A minibinder against a stress-response A/B barrel protein

This site asks a binder to cover exposed leucine and methionine side chains along a helix while accommodating the charged groups around them, most of them carboxylates that are costly to take out of water. It belongs to a stress-response A/B barrel domain-containing protein from flowering plants (Mesangiospermae).

The target sequence, possibly one domain of the protein: MRYLIVFGWQEFNYGVELVLLIAFGKSSLDGPAEDALLALSKLTMDFPSLIVQATIGSNFNISSAEYTHGVVIRFRSTEAFQMFMNSSEYNNMWRSKFRPIVHKHLSVHFSIDPVGTELM

The starting minibinder, 81 residues long: QLSRLARFIRSQSQRLAARFERIVRRGSGAERRRALRRFLRQFADALAFMERKVAESGDPDARELLERAQELYRRIERFHQ

The two are predicted to dock like this:
Amino acid sequence: MRYLIVFGWQEFNYGVELVLLIAFGKSSLDGPAEDALLALSKLTMDFPSLIVQATIGSNFNISSAEYTHGVVIRFRSTEAFQMFMNSSEYNNMWRSKFRPIVHKHLSVHFSIDPVGTELM
Amino acid sequence: QLSRLARFIRSQSQRLAARFERIVRRGSGAERRRALRRFLRQFADALAFMERKVAESGDPDARELLERAQELYRRIERFHQ
């Protein structure tokens, strides 16, 4: 009897953190920006097989005040990250809700080391 | 410990409450009334989403937090009137 090792499940154990800094236009902060952030939040709740957690907050650091908000999304794997970021759901939402009101944004994503997860 | 759905409802409820306070603090009159009308529509849409997720989940903590969010909506709706 032979056993097949599904390679993709090993990668599933290494999470990916996405950190996104967003500069919304000032005229958008009271309505459209909140609508966009809610739409993103709802979307992260619709992909529980890909996304472990999502956090959104207002930036109150005066040294980086040009960025109005921060978003942190933890994905279950590199594959999950790629599936979400390449999905039509995410890209359509970004184009319709974020693109019209985002002045600029900066993103960083990195892998969660299995040893590093024990530091918590 | 709260489920992810419960934490989502709590977090979104807190953001909605903070947005209401900003709208009220910034002024009075016709502009505020229009802003509150738009805000109430968004809040209702958020509640509809939360209601669907809670019905699917059956999580009692999420249901309790949803009920609190619904009560907050009703209080703001009365303030708007």

Every structure here is predicted and every binding outcome inferred from those models; nothing has been measured.

On the binder's first helix, Arg4 hydrogen-bonds to target Thr44 and Ile51, Leu5 and Phe8 cover target Met45, and Gln12 lies against target Leu38. Binder Arg15, Arg19, Arg22 and Arg26 face the target's acidic cluster of Asp30, Glu34 and Asp35. The second helix contributes Gln42, Phe49 and Lys53. Each candidate is made from the best design so far, the incumbent.

Following R19W, the target is predicted to be bound worse than by the incumbent. Binder Arg19 pairs with target Asp35, rests against Glu34 and hydrogen-bonds to the Asp30 backbone. The tryptophan variant cannot be placed reliably, perhaps because this design depends on the lost salt bridge.

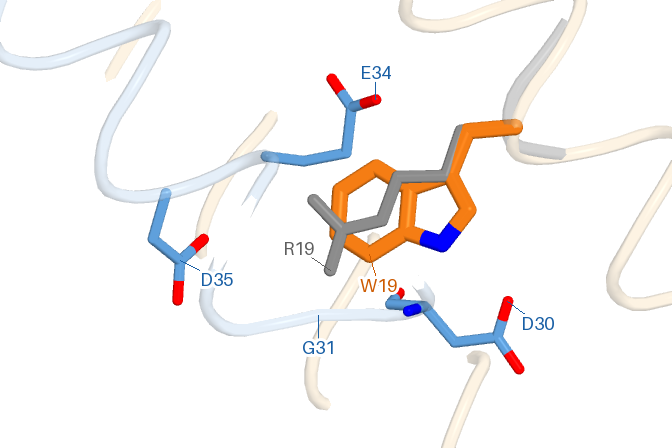
R19W overlaid on the earlier pose, with the old side chain gray, the new one orange, and target Asp30, Gly31, Glu34 and Asp35 blue. Only one of the repeated predictions is pictured each time, with dashes for its possible hydrogen bonds; the text counts only contacts that most of the models share.

Of the incumbent and the Q42L/F49S candidate, the better predicted binder is the incumbent. Leucine cannot make binder Gln42's hydrogen bond to target Asp35, and serine is too small to replace the Phe49 ring over target Lys42, Met45 and Asp46. No dependable complex emerges, and either edit could be responsible.

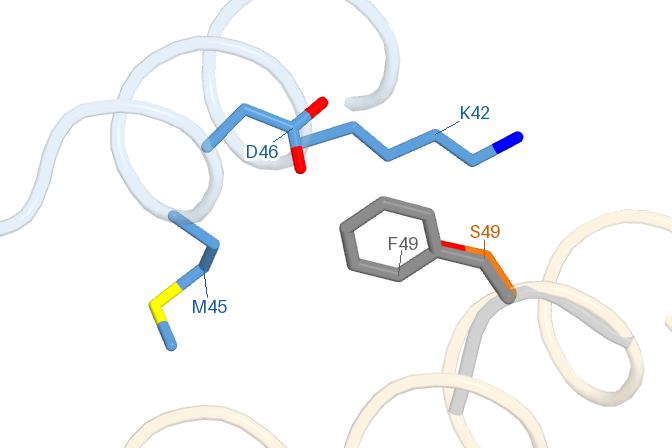
F49S overlaid on the earlier pose, beside target Lys42, Met45 and Asp46.

The binder is changed by A46S, and modelled binding is impaired. Ala46, on its second helix, only grazes target Leu38 and Lys42, yet with serine the docking becomes uncertain. A hydroxyl may be poorly accommodated so near the leucine, though such light contacts explain little.

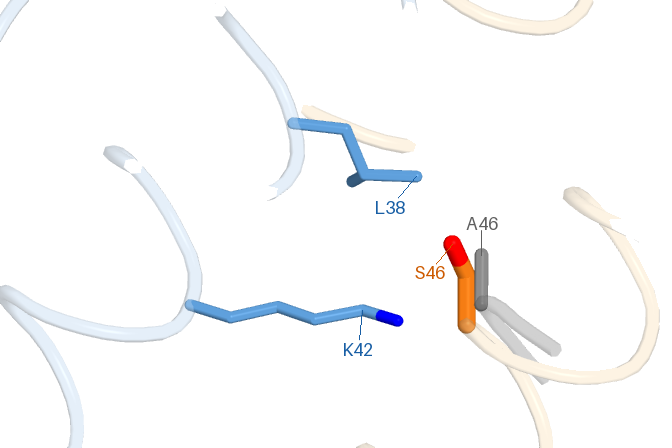
A46S beside target Leu38 and Lys42.

With F49Y, the target is expected to be bound about as well as by the incumbent, which stays. Tyrosine still lies against target Lys42 and Asp46 and adds hydrogen bonds to Asp46 and the Lys42 backbone, but gives up Met45. Binder Arg4 meanwhile trades its bond to the target's Thr44 side chain for one to the Val52 backbone. Gains and losses appear to cancel.

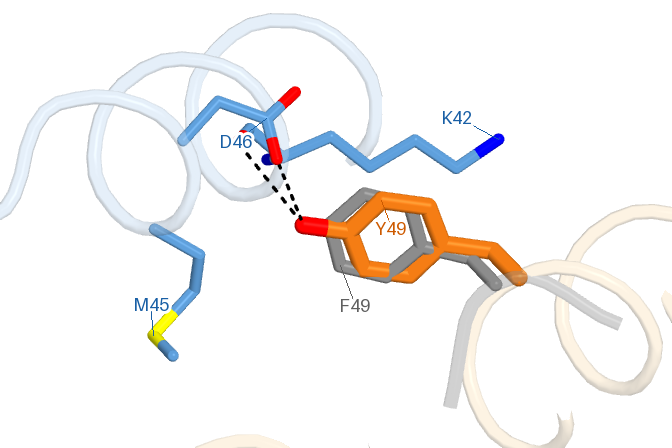
F49Y with target Lys42, Met45 and Asp46.

Between the incumbent and the F8A candidate, the prediction favors the incumbent. Binder Phe8 covers target Ser41 and Met45, and an aromatic face is a good partner for methionine's polarizable sulfur. A methyl group cannot fill that space, which probably explains why the variant finds no clear placement.

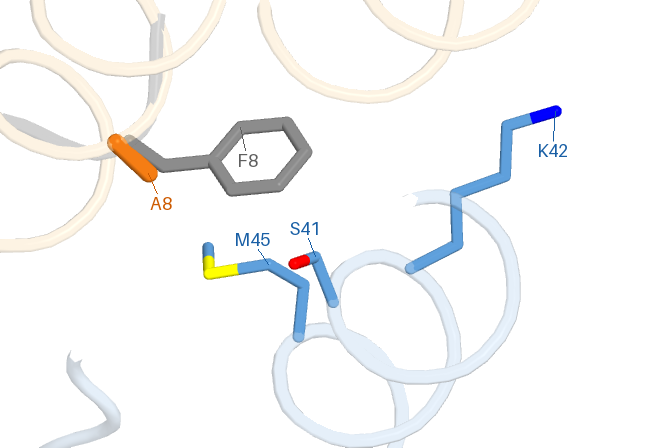
F8A superimposed on the earlier pose, near target Ser41, Lys42 and Met45.

The edit F8S is made, and predicted binding weakens. The ring over target Ser41 and Met45 is again gone and the complex again ill defined. With a small polar residue and a small nonpolar one both falling short, the missing bulk is the likely cause.

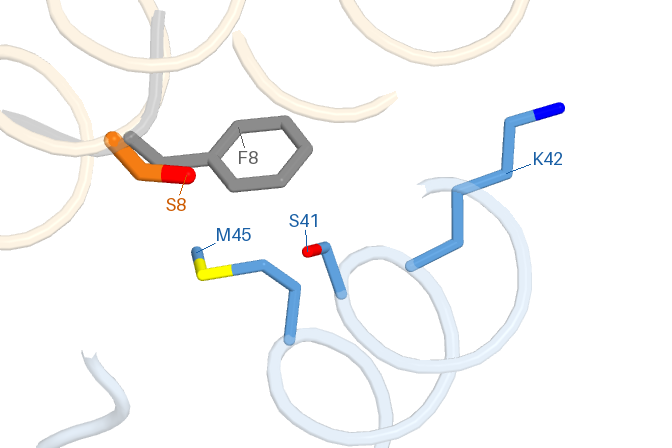
F8S superimposed on the earlier pose, near target Ser41, Lys42 and Met45.

After A46K, the target is computed to be bound less well than by the incumbent. A long cation replaces the methyl beside target Leu38 and Lys42, and no trustworthy arrangement results. Charge repulsion could contribute, but neutral serine also loses, so the simpler inference is that this position prefers something small and nonpolar.

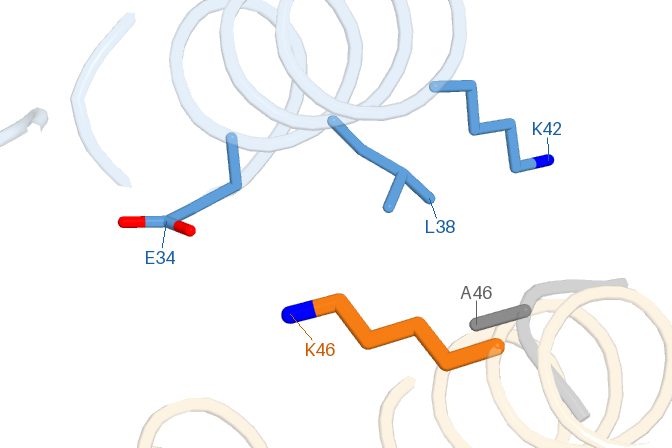
A46K with target Glu34, Leu38 and Lys42.

Of the incumbent and the R4W/R19H candidate, the better modelled binder is the incumbent. Binder Arg4 donates hydrogen bonds to the backbone of target Thr44 and Ile51 while lying along Met45, Val52 and Gln53, a reach that a rigid indole would struggle to copy. Histidine at binder position 19 is short and mostly neutral, a poor partner for target Asp35. The docking is unresolved, and the two effects cannot be separated.

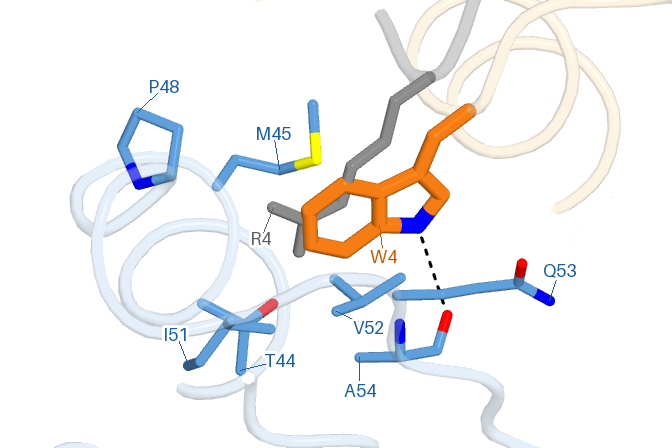
R4W among target Thr44, Met45, Ile51, Val52 and Gln53.

The binder takes Q42S, and predicted binding is enhanced. Serine keeps the hydrogen bond that glutamine makes to target Asp35, and binder Phe8 now also touches target Lys42. The shorter side chain may lose less freedom in making that bond, or let the helices settle closer. Q42S is carried forward in the new incumbent.

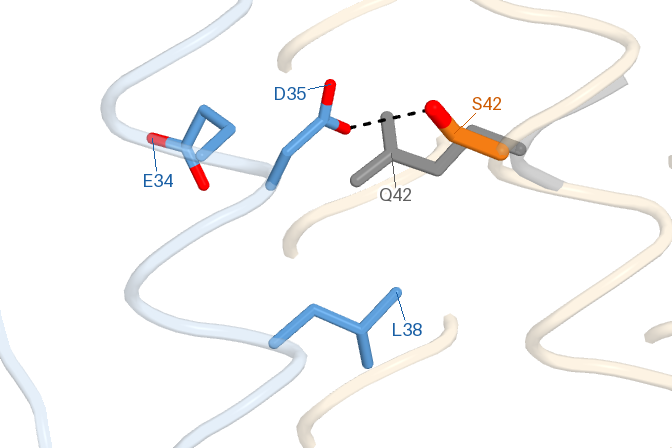
Q42S beside target Glu34, Asp35 and Leu38.

Following F49Y on this background, the target is predicted to be bound about as well as by the incumbent. Tyrosine once more exchanges contact with target Met45 for hydrogen bonds to Asp46 and the Lys42 backbone. Such bonds compete with water, which may be why they bring no net benefit. The binder keeps Phe49.

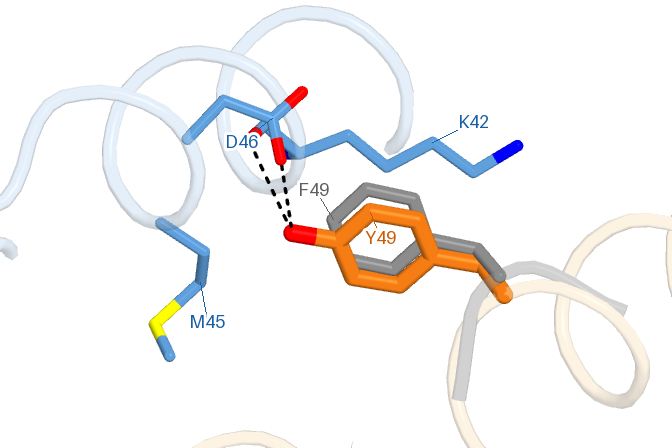
F49Y against target Lys42, Met45 and Asp46.

Between the incumbent and the R38Y candidate, the incumbent is expected to bind better. Neither arginine nor tyrosine at this second-helix position touches the target consistently, so the contacts do not explain the result. Removing positive charge from a binder facing an acidic surface is one possibility.

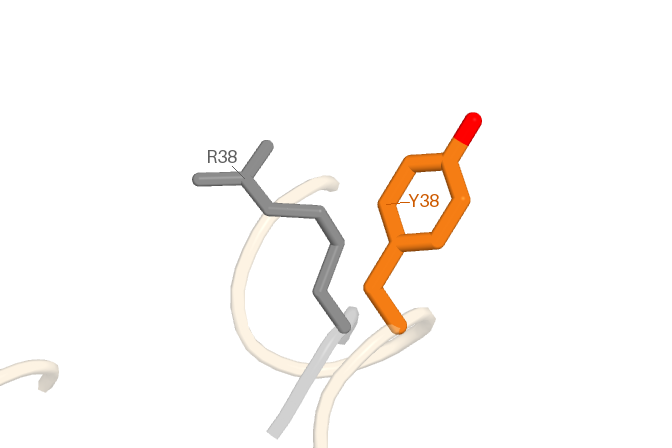
R38Y, with no target residue near enough to draw.

The binder is changed by F49H, and modelled binding is severely impaired. Histidine touches target Lys42 and hydrogen-bonds to Asp46, but lacks phenylalanine's packing against Met45 and Asp46. Elsewhere, binder Arg4 picks up target Gln53 and binder Arg19 leaves target Glu34. Since tyrosine also gives up Met45 without penalty, the likelier problem is the smaller, more polar ring.

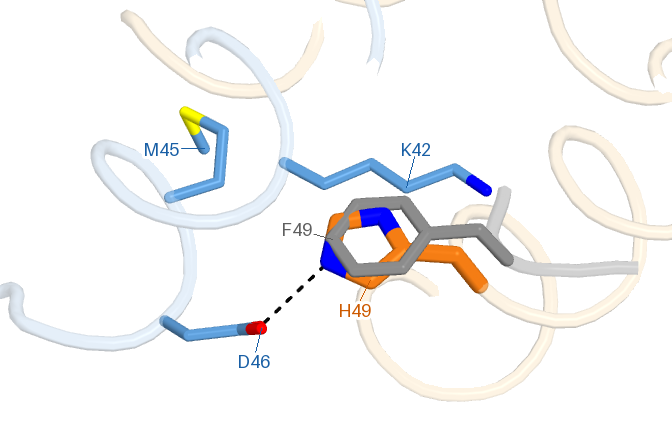
F49H with target Lys42, Met45 and Asp46.

With R19W/F49Y, the target is predicted to be bound far worse than by the incumbent. Binder Arg19 at this stage lies against target Gly31 and Glu34 and pairs with Asp35, while Phe49 covers the patch around target Met45. The variant has no reliable docking. F49Y alone is neutral on this background, so suspicion falls on the tryptophan or on the combination.

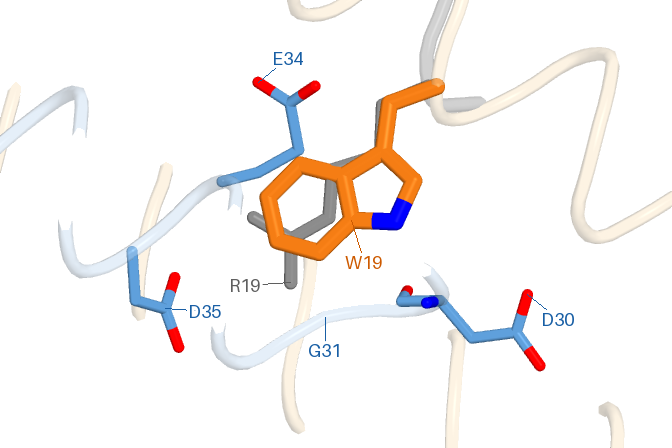
R19W overlaid on the earlier pose, by target Asp30, Gly31, Glu34 and Asp35.

Of the incumbent and the Q12I/A35R candidate, the better predicted binder is the candidate. Binder Ile12 gives up glutamine's hydrogen bond to target Ser41 but stays against Leu38, now as a fully nonpolar partner. Binder Arg15 gains a hydrogen bond to target Ser58. Arg35, on the binder's second helix, makes no persistent contact, though its charge may complement the site from a distance. Neither edit is tested alone, and both are carried forward.

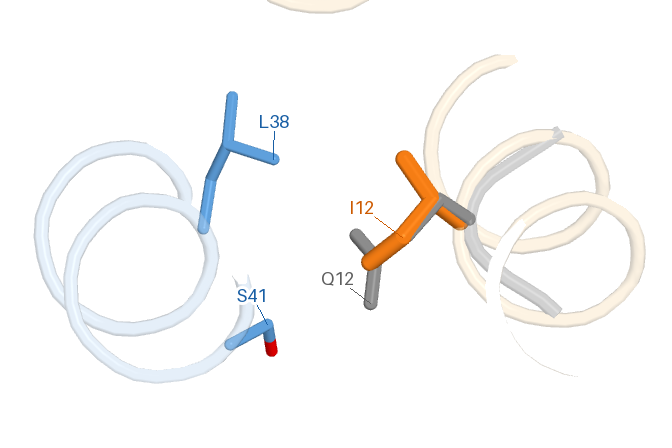
Q12I beside target Leu38 and Ser41.

The edit R19W is made on this incumbent, and computed binding is greatly enhanced. Tryptophan forfeits the salt bridge to target Asp35, but spreads over Asp30, Gly31 and Glu34 and hydrogen-bonds to the Asp30 backbone. Glycine leaves the main chain exposed, which suits a flat indole. Binder Arg22 gains packing against target Asp30 and binder Arg38 against target Gly31, while binder Arg15 and Ala46 let go of target Ser58 and Leu38, respectively.

The same edit loses in both earlier settings, so its value appears to depend on context. Q12I/A35R may support a placement in which the indole fits, and binder Arg38, which here pairs with target Asp35, may take over the old role of Arg19. This candidate becomes the incumbent.

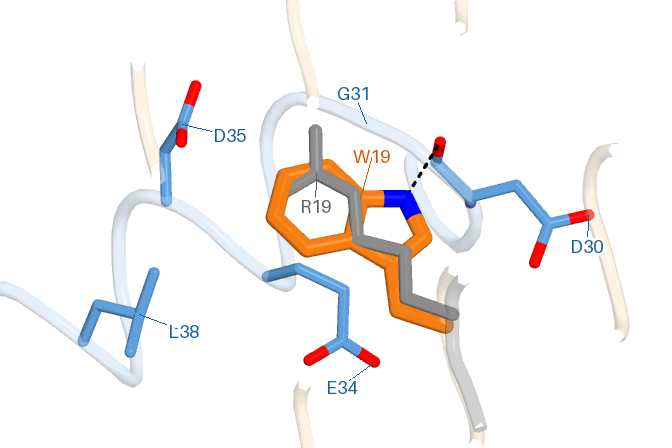
R19W with target Asp30, Gly31, Glu34, Asp35 and Leu38.

Following R38V/F49N, the target is expected to be bound far worse than by the incumbent. Valine can neither pair with target Asp35 nor match binder Arg38's reach across target Gly31 and Pro32. Asparagine removes the aromatic cover from target Lys42, Met45 and Asp46. The model settles on no convincing complex, and either loss could account for that.

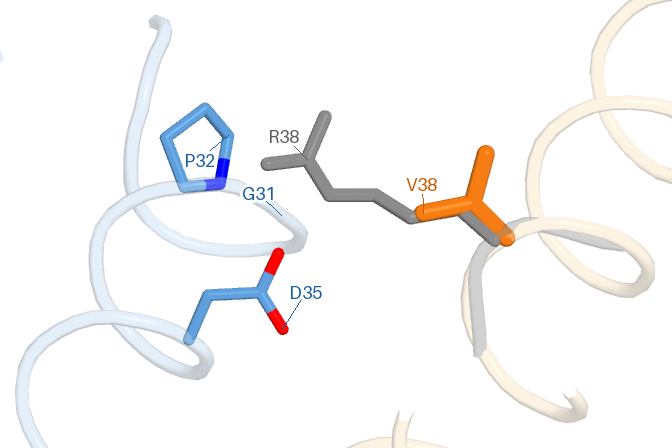
R38V superimposed on the earlier pose, near target Gly31, Pro32 and Asp35.

The best design overall carries Q12I/R19W/A35R/Q42S. Its interface is modelled with confidence, and it is predicted to bind far better than the start.

Its sequence: QLSRLARFIRSISQRLAAWFERIVRRGSGAERRRRLRRFLRSFADALAFMERKVAESGDPDARELLERAQELYRRIERFHQ

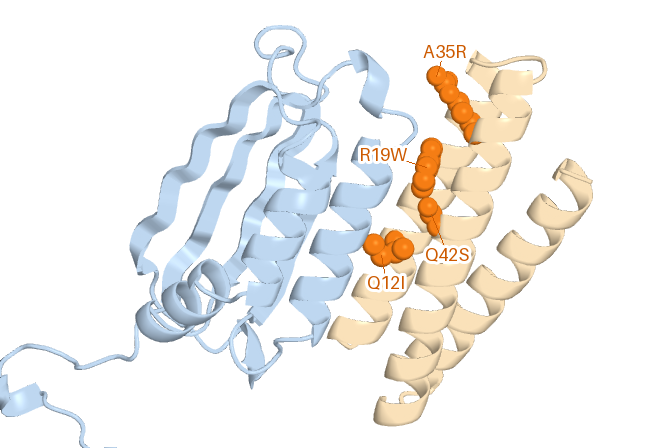
The final complex, with the target pale blue, the binder pale orange and the side chains changed by Q12I/R19W/A35R/Q42S as orange spheres.

The predictions favor a nonpolar core along the target helix, with binder Leu5, Phe8 and Phe49 around target Met45 and binder Ile12 against target Leu38. Tyrosine serves equally at position 49 on the backgrounds tried. At one edge, binder Arg4 bonds to the target backbone and binder Lys53 pairs with target Asp46. At the other, binder Arg15, Arg22, Arg26 and Arg38 meet the acidic cluster, and a short donor, Ser42, reaches target Asp35. Tryptophan at binder position 19 is favored over the target's Asp30–Gly31 loop, but only in the design that already has the other retained edits.

The models argue against small residues at binder position 8, smaller polar ones at 49, serine or lysine in place of Ala46, and removing Arg38. Replacing Arg4 also looks unwise, though that is tested only alongside another edit.